Interviewer: The starting design is a nanobody against a HicA family addiction module toxin from the Terrabacteria group.

Target: MPRKYPPLTPDEVVRILRARGFDYDHSRGSHEYYKGTIKGIPRTVTVDVHYGEFDAKMIRFLLDQSGLTREEFYGSTKRTAKKINLRAERYPIPLDEKQG

Starting binder: EVQLVESGGGLVQPGGSLRLSCAASGFSSLKLYMSWVRQAPGKGLEWVATIESEGEKKYYVDSVKGRFTISRDNAKKSLYLQMNSLRAEDTAVYYCARTLDPVPDENIEKGIPHRGQGTLVTVSS

Computed backbone of the complex, before any changes:
């Protein structure tokens, strides 16, 4: 079974965010700030390019910042979807917006 | 703390050559796109060249194609620009940059999360 939160590089996270419509906003030190709107809510995600990989704790923080579920986050690109054994016809996979 | 430091600029005659270097520190990886951009006196930033994360593709603005070669050494966290057949219009401050796209759109500044302080290239008789 794959890890619940396989490690991701800063490059992979930035590609996820851009696939989800986030745009680069600014940098401060090693931190890059990306802004977007997910499920109607404005979001800012911080990517620290100092790290070679983001571990499970850091990825959970990225999920919280982005408002994406694990599947939505990893399912934003073909490469990262494979890490959780997710296969789709198109990437990014649809957002789960009907949580009422 | 992240830094990109350019070197290798100088004064050269038309038709001459220079090799620019860029040393990165504070980045764990240069696996995104790396680019050279330049700013001529009194002008805005102009994109020059981009190289993909493993060097698999290289992109050039038309005005430098065939004259400039971008390269990288990921083990040394370094980026290079070999400039041959230099012309007066190549005179500019050249910046090493981490960029988000292989060929930037009209708003080049938006796509540059990090750049260095630049190195001056002067092409003059």
């Amino acid at each position: 079974m794959p890890r619940k939160y396989p490690p991701l590089t800063p490059d992979e996270v930035v590609r996820i965010l851009r696939a989800r419509g986030f745009d680069y906003d600014h940098s401060r030190g090693s931190h890059e700030y990306y802004k977007g709107t997910i499920k109607g809510i404005p979001r800012t995600v911080t990517v620290d390019v100092h790290y070679g990989e983001f571990d499970a704790k850091m990825i959970r923080f990225l999920l919280d910042q982005s408002g994406l579920t694990r599947e939505e986050f990893y399912g934003s690109t073909k490469r990262t979807a494979k890490k959780i054994n997710l296969r789709a016809e198109r990437y990014p996979i649809p957002l789960d917006e009907k949580q009422g | 703390e992240v830094q990109l430091v350019e070197s290798g600029g100088g004064l050269v005659q038309p038709g001459g050559s220079l090799r620019l270097s860029c040393a990165a520190s504070g980045f764990s990886s240069l696996k995104l796109y790396m680019s050279w951009v330049r700013q001529a006196p009194g002008k805005g930033l102009e994109w020059v060249a981009t190289i993909e994360s493993e060097g698999e593709k290289k992109y050039y603005v038309d005005s430098v194609k065939g004259r400039f070669t971008i390269s990288r050494d990921n083990a040394k966290k370094s980026l290079y620009l070999q400039m041959n057949s230099l012309r007066a219009e190549d005179t500019a401050v050249y910046y090493c940059a981490r960029t988000l796209d292989p060929v930037p759109d009209e708003n080049i500044e938006k796509g540059i999360p990090h750049r260095g302080q630049g190195t001056l290239v002067t092409v003059s008789s």

How does it sit?

Designer: Every structure and binding outcome here is computed, not measured. Numbering runs sequentially along each chain. In the binder's CDR1 loop, Phe27 rests on target Val49, Leu32 meets target Asp11, and Ser28 hydrogen-bonds to the target backbone from His50 to Gly52. In CDR3, Arg98 and Asp101 form salt bridges with target Glu32 and Arg18 respectively, while Leu100 and Pro113 lie against target Tyr24.

Interviewer: Take the binder substitutions Phe27 to Trp, Ser28 to Met, Lys31 to Asn and Leu100 to Gln. The original residues touch target Val49, the His50 loop, Asp11 (faintly) and the Tyr24/Tyr34 pair, respectively. Is predicted binding stronger or weaker?

Designer: Weaker, so the starting design remains the current lead. No reliable pose emerges. Losing the serine hydroxyl or putting a polar amide against the target's tyrosines could contribute.

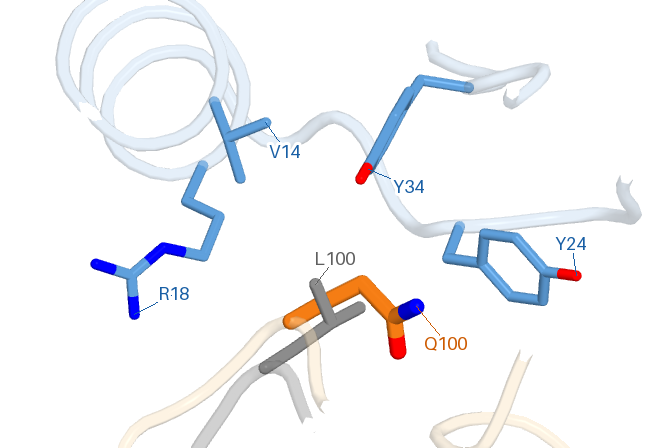
Leu100 to Gln beside target Val14, Arg18, Tyr24 and Tyr34, with the old side chain gray, the new orange and target residues blue. The close-ups each come from a single predicted structure, whose polar contacts are dashed; only those that persist from model to model count as bonds in the text.

Interviewer: What's the verdict on Ser28 to Met, Tyr33 to Ala, Arg98 to Lys and Leu100 to Met? Tyr33 grazes target Arg15; the others hold the target's His50 loop, Glu32 and tyrosine pair.

Designer: Unfavourable, with far weaker predicted binding and no dependable pose. Lysine keeps the charge but may lack arginine's reach, though any of the four could be responsible.

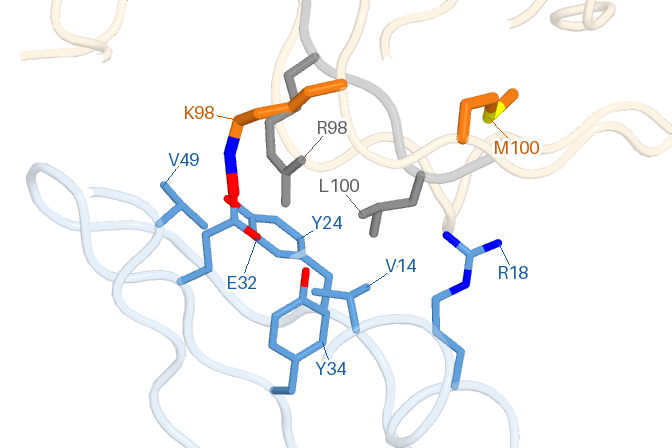
Leu100 to Met and Arg98 to Lys, with target Val14, Arg18, Tyr24, Glu32, Tyr34 and Val49.

Interviewer: Do Gly26 to Tyr, Phe27 to Val, Lys31 to Asn and Arg98 to Glu make a better binder? Gly26 and Lys31 skim target His50 and Asp11, while Phe27 and Arg98 engage target Val49 and Glu32.

Designer: No, a far poorer one is predicted, with uncertain placement. Glutamate at 98 would plausibly repel target Glu32.

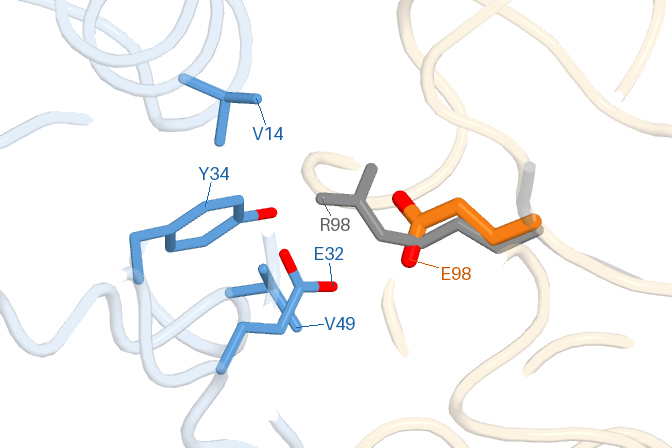
Arg98 to Glu, overlaid on the earlier pose, with target Val14, Glu32, Tyr34 and Val49.

Interviewer: Is binding diminished by Ser29 to Phe, Gly55 to Asp, Val103 to Lys and Asp105 to Thr? None of the originals consistently touches the target.

Designer: No, it is predicted to be about the same, and they aren't kept. The replacements find no steady partners either. Binder Lys31 gains contact with target Thr9 and Gly52 while binder Ser28 loses some of its hold, perhaps an even trade.

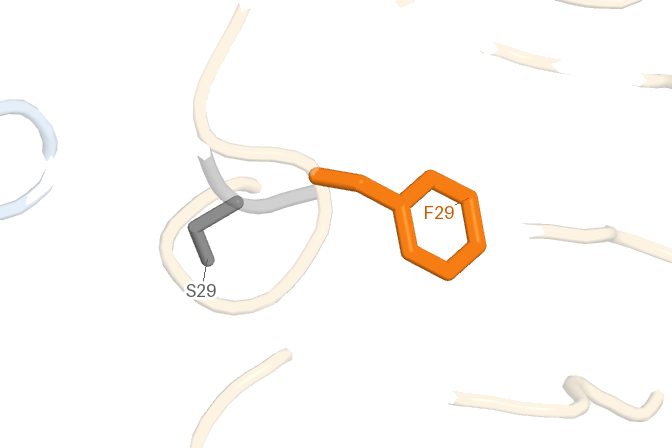
Ser29 to Phe, with no target residue near enough to draw.

Interviewer: Suppose we have Gly26 to Gln, beside target His50, and Asp101 to Tyr, at the salt bridge with target Arg18. Would the binder be poorer?

Designer: Yes, far poorer in the prediction, and its pose is unresolved. Tyrosine cannot supply the negative charge that paired with the arginine, which may explain part of that.

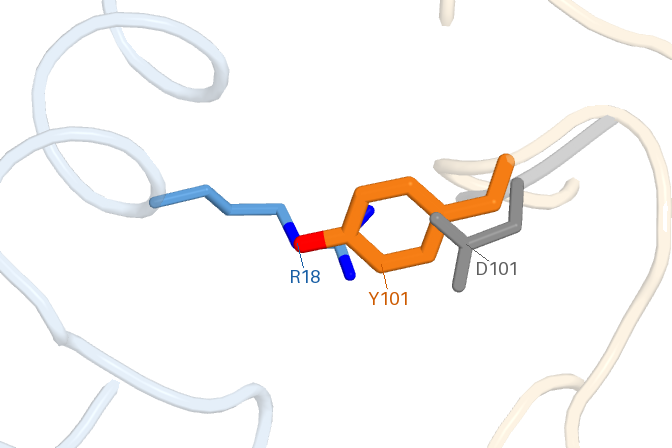
Asp101 to Tyr, overlaid on the earlier pose, with target Arg18.

Interviewer: Would Tyr33 to Ile with Gly111 to Leu bind more weakly or more strongly? Tyr33 only brushes target Arg15, and Gly111 has no regular partner.

Designer: More strongly, the model predicts, so this becomes the current lead. Ile33 packs against target Asp11 and hydrogen-bonds to it through the backbone, while Leu111 grazes target Arg18. Binder Leu32 and Leu100 gain packing against target Pro10 and Arg18, respectively. The smaller side chain at 33 may let the loop settle closer, but neither substitution is tested alone.

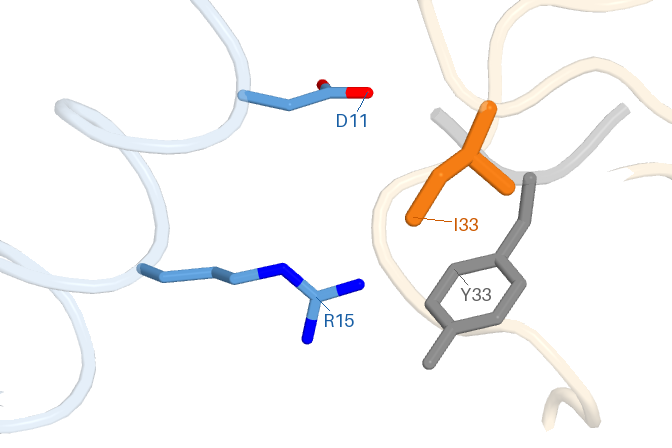
Tyr33 to Ile, with target Asp11 and Arg15.

Interviewer: Is Phe27 to Met plus Leu100 to Glu stronger or weaker than the current lead? Phe27 covers target Val49, and Leu100 nestles among target Arg18, Tyr24 and Tyr34.

Designer: Much weaker, as computed, with no trustworthy pose. Despite the nearby arginine, a carboxylate probably sits badly against aromatic rings, where it would have to shed water.

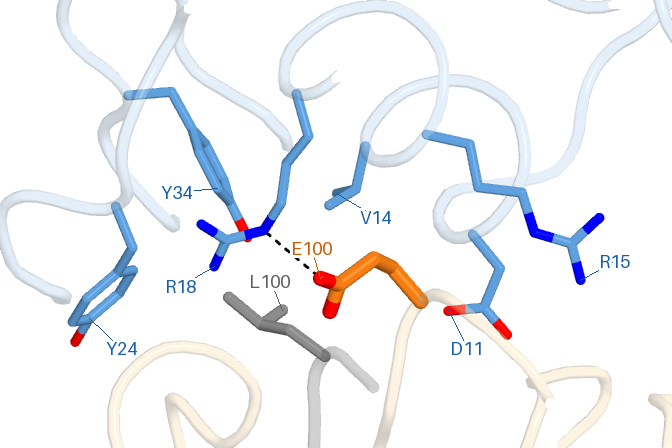
Leu100 to Glu, with target Asp11, Val14, Arg15, Arg18, Tyr24 and Tyr34.

Interviewer: What's the verdict on Gly26 to His, Phe27 to Val, Asp101 to Arg and Lys110 to Ser? The originals meet target His50, Val49, Arg18 and, lightly, Tyr24.

Designer: Unfavourable: predicted binding falls sharply, and no clear pose remains. Arginine at 101 would face another positive charge, and valine at 27 may be too short to replace the ring.

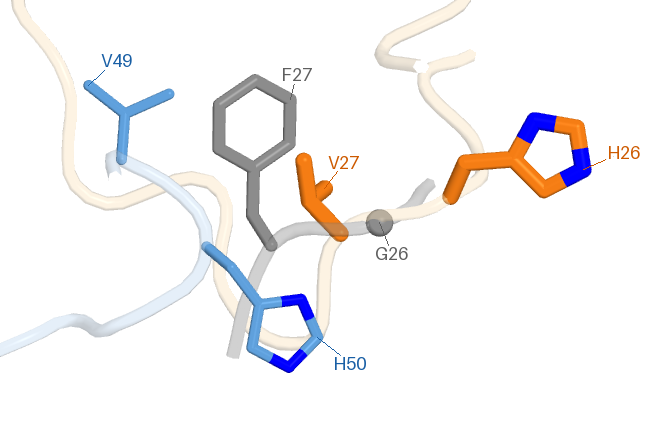
Phe27 to Val and Gly26 to His, with target Val49 and His50.

Interviewer: Does Pro113 to His alone make a better binder? The proline lies against target Tyr24 and Glu32, with a backbone hydrogen bond to target Ser27.

Designer: No, a far poorer one is expected, and the model cannot place it confidently. Proline's compact ring probably both fits this surface and holds CDR3 in shape.

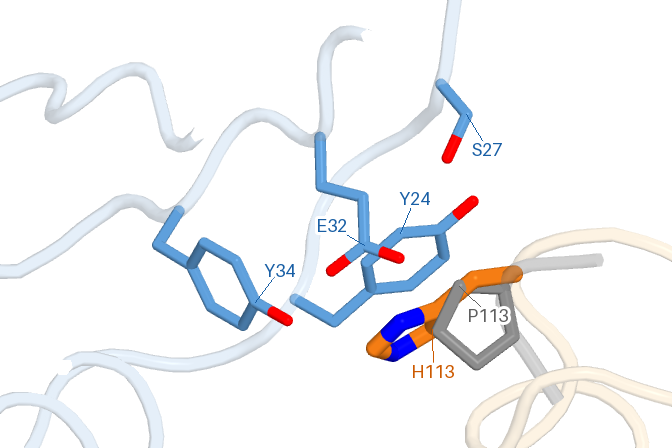
Pro113 to His, with target Tyr24, Ser27, Glu32 and Tyr34.

Interviewer: Is binding diminished by Lys110 to Arg, where the lysine just reaches target Tyr24?

Designer: No, predicted binding is about level, and the lysine stays. Arginine makes the same glancing contact with the same charge, so the target presumably sees little difference.

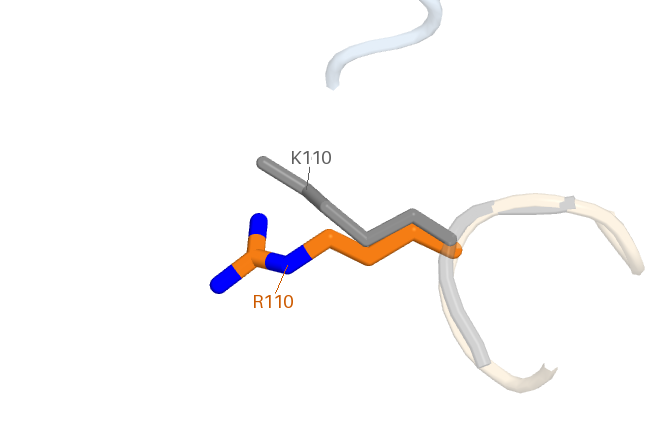
Lys110 to Arg, with no target residue near enough to draw.

Interviewer: Suppose Val103 to Lys comes by itself. The valine has no lasting target contact. Would the binder be poorer?

Designer: No, it is predicted to be better, and becomes the current lead. Lys103 packs against target Arg18 despite their like charges, and binder Asp101 moves its salt bridge from target Arg18 to Arg15. That rearrangement, with packing by lysine's hydrocarbon stem, may outweigh the repulsion. The same substitution brought no gain in the earlier group of four, so context seems to matter.

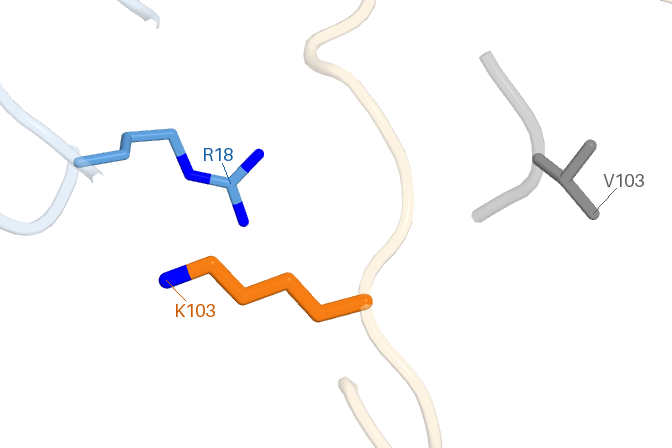
Val103 to Lys beside target Arg18, with the old binder overlaid on the new pose.

Interviewer: Would Ile33 to Ser with Asp101 to Val weaken or strengthen binding? Ile33 rests on target Asp11, and Asp101 now pairs with target Arg15.

Designer: Weaken it greatly, by the prediction. Ser33 trades packing for another hydrogen bond to target Asp11. Val101 keeps the backbone bond to target Arg18 but loses the salt bridge. The added hydrogen bond apparently cannot cover those losses.

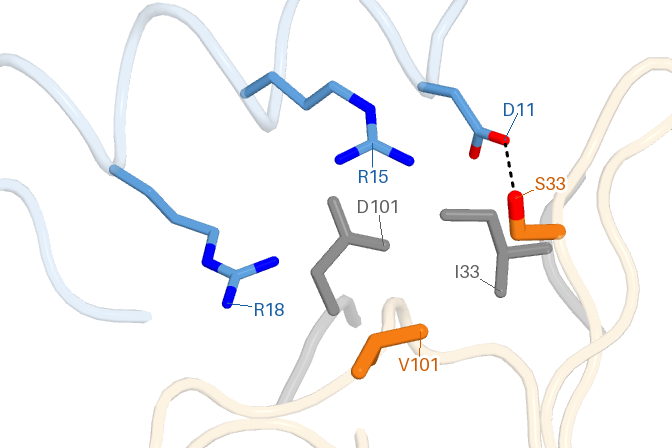
Ile33 to Ser and Asp101 to Val, with target Asp11, Arg15 and Arg18.

Interviewer: Consider Leu32 to Phe, Asp101 to Gly, Lys103 to Pro and Ile108 to Ala. Leu32 touches target Pro10 and Val49, the next two engage target Arg15 and Arg18, and Ile108 has no steady partner. Stronger or weaker?

Designer: Weaker, as modelled. Phe32 keeps both contacts and adds target Asp11, but Gly101 has no salt bridge and Pro103 loses touch with target Arg18. Those losses probably outweigh the extra packing.

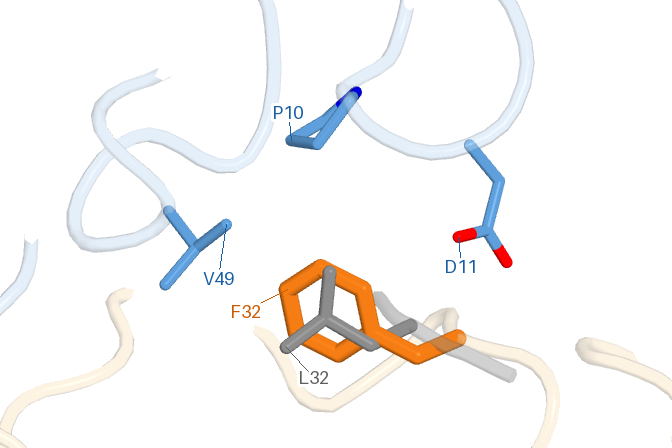
Leu32 to Phe, with target Pro10, Asp11 and Val49.

Interviewer: What's the verdict on Ser28 to Tyr, Ser53 to Asp, Arg98 to Lys and Leu100 to Phe? Ser28 bonds to target His50, Ser53 lacks a partner, Arg98 bridges target Asp11 and Glu32, and Leu100 meets target Arg18 and Tyr34.

Designer: Very unfavourable for predicted binding, with no settled pose. The new rings may crowd their sites, and lysine may span two acids less well than arginine.

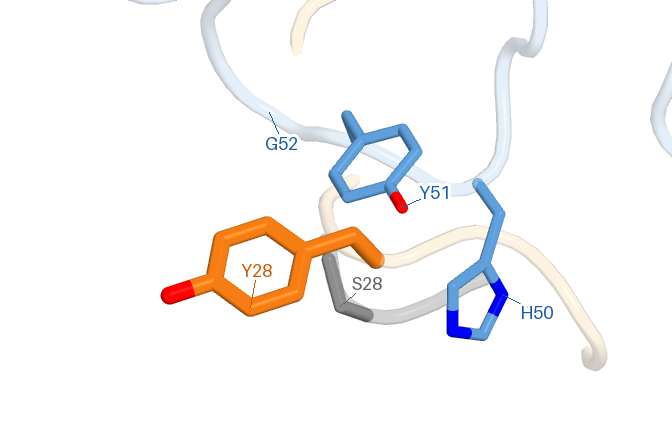
Ser28 to Tyr, with target His50, Tyr51 and Gly52.

Interviewer: Do Leu32 to His, Lys103 to Gln, Leu111 to Tyr and Pro113 to Met improve on the current lead? Leu32 meets target Pro10 and Val49, Lys103 and more faintly Leu111 touch target Arg18, and Pro113 sits on target Tyr24 and Glu32.

Designer: No, predicted binding is far poorer and the placement doubtful. Losing the proline could be enough, given the histidine result there, but this trial cannot separate the four.

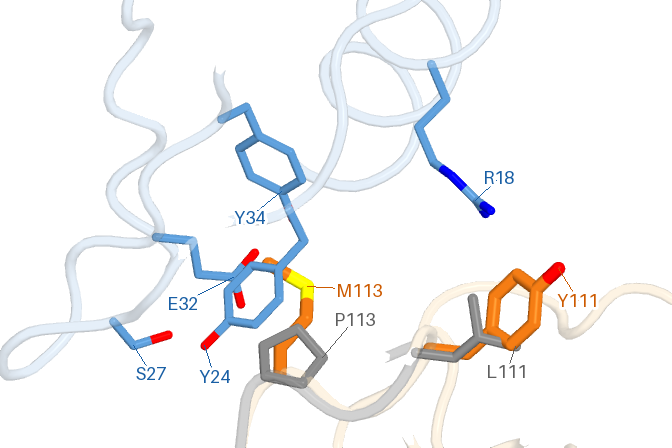
Pro113 to Met and Leu111 to Tyr, overlaid on the earlier pose, with target Arg18, Tyr24, Ser27, Glu32 and Tyr34.

Interviewer: Is binding diminished by Ser28 to Ala, Ile33 to Ser, Ser53 to Gly and Asp101 to Val? Ser53 has no steady contact; the others hold target His50, Asp11 and Arg15.

Designer: Yes, greatly, in the model. Ala28 keeps a backbone bond to target His50 and touches target Tyr51, but has no hydroxyl to bond with. Ser33 again trades packing for a hydrogen bond, and Val101 loses the salt bridge. That pair already fared badly, so alanine's share is unclear.

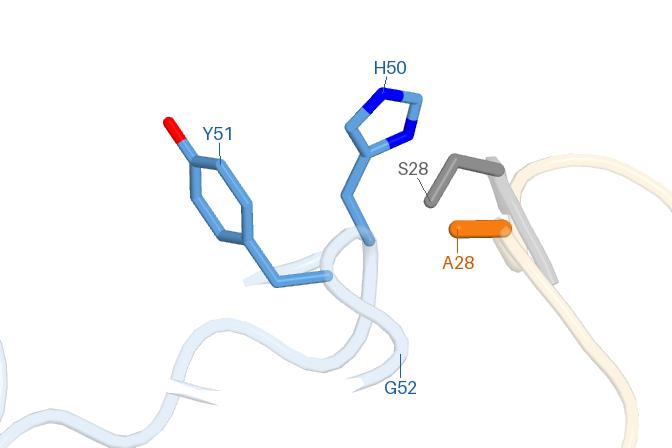
Ser28 to Ala, with target His50, Tyr51 and Gly52.

Interviewer: Suppose Lys110 to Glu accompanies Pro113 to Asn. Both originals touch target Tyr24, the lysine only slightly. Would the binder be poorer?

Designer: Yes, far poorer by prediction, with no convincing pose. This again fits a need for proline's rigid ring, although the charge reversal may contribute.

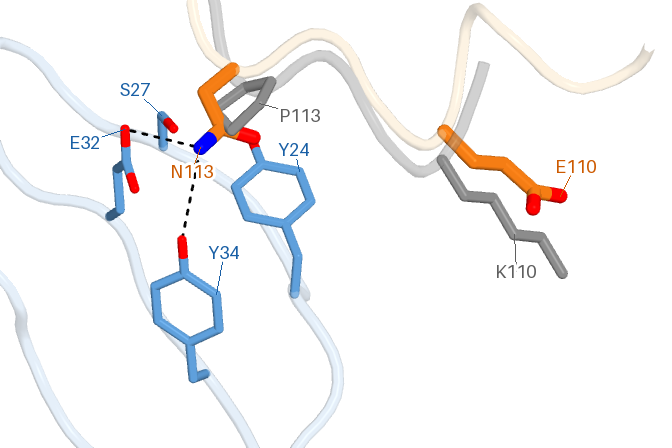
Pro113 to Asn and Lys110 to Glu, with target Tyr24, Ser27, Glu32 and Tyr34.

Interviewer: Would Ser29 to Arg bind more weakly or more strongly? The serine skims target His50 and Gly52.

Designer: More weakly, the model suggests. Arginine makes the same faint contacts, so they don't explain it. Farther away, binder Asp101 switches from target Arg15 back to Arg18, which may reflect a less favourable seating.

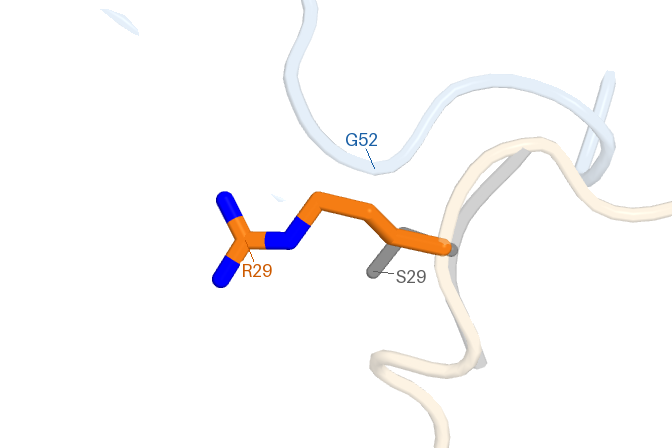
Ser29 to Arg, with target Gly52.

Interviewer: Take Leu30 to Gly, Ser53 to Gly, Gly55 to Asp and Asp101 to Glu. Only Asp101 has steady partners, target Arg15 and Arg18. Stronger or weaker than the current lead?

Designer: Stronger in the prediction, and all four are kept. Glu101 retains the salt bridge to target Arg15 and the backbone bond to target Arg18; the other three still lack steady contacts. Binder Ser28 shifts a backbone bond from target His50 to Val49, while binder Lys31 and Leu100 gain packing against target Gly52 and Val14. A longer acid or a more flexible CDR1 might allow this, but no single substitution can take the credit.

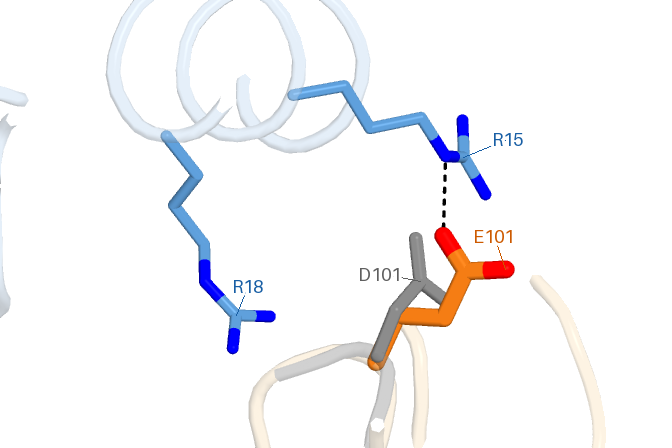
Asp101 to Glu, with target Arg15 and Arg18.

Interviewer: Which design is best overall?

Designer: That one, with a confidently modelled interface and far better predicted binding than the start. It carries Leu30 to Gly, Tyr33 to Ile, Ser53 to Gly, Gly55 to Asp, Asp101 to Glu, Val103 to Lys and Gly111 to Leu.

Final binder: EVQLVESGGGLVQPGGSLRLSCAASGFSSGKLIMSWVRQAPGKGLEWVATIEGEDEKKYYVDSVKGRFTISRDNAKKSLYLQMNSLRAEDTAVYYCARTLEPKPDENIEKLIPHRGQGTLVTVSS

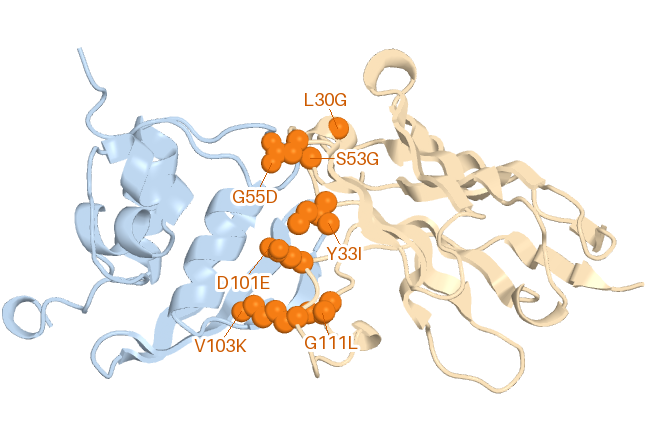
The final complex, with the target pale blue, the binder pale orange and side chains that differ from the start as orange spheres.

Interviewer: What does this target want from a binder?

Designer: The predictions favour matched charges around compact nonpolar packing. In the binder's CDR3, that means Arg98 for target Asp11 and Glu32, an acid at 101 for target Arg15, and Lys103 alongside target Arg18, which also pairs with binder Glu106. Leucine at 100 suits target Val14, Arg18 and Tyr34, and proline at 113 suits target Tyr24 and Glu32. In CDR1, they favour a small hydrogen-bonding serine at 28 for the target's His50 loop, with hydrophobic Phe27, Leu32 and Ile33 against target Val49, Pro10 and Asp11.

They disfavour histidine at 113 and arginine at 29, each tested alone. Other replacements of Pro113, removal of the acid at 101, and changes to binder Phe27, Ser28, Arg98 or Leu100 also look best avoided, though that evidence comes only from combined substitutions.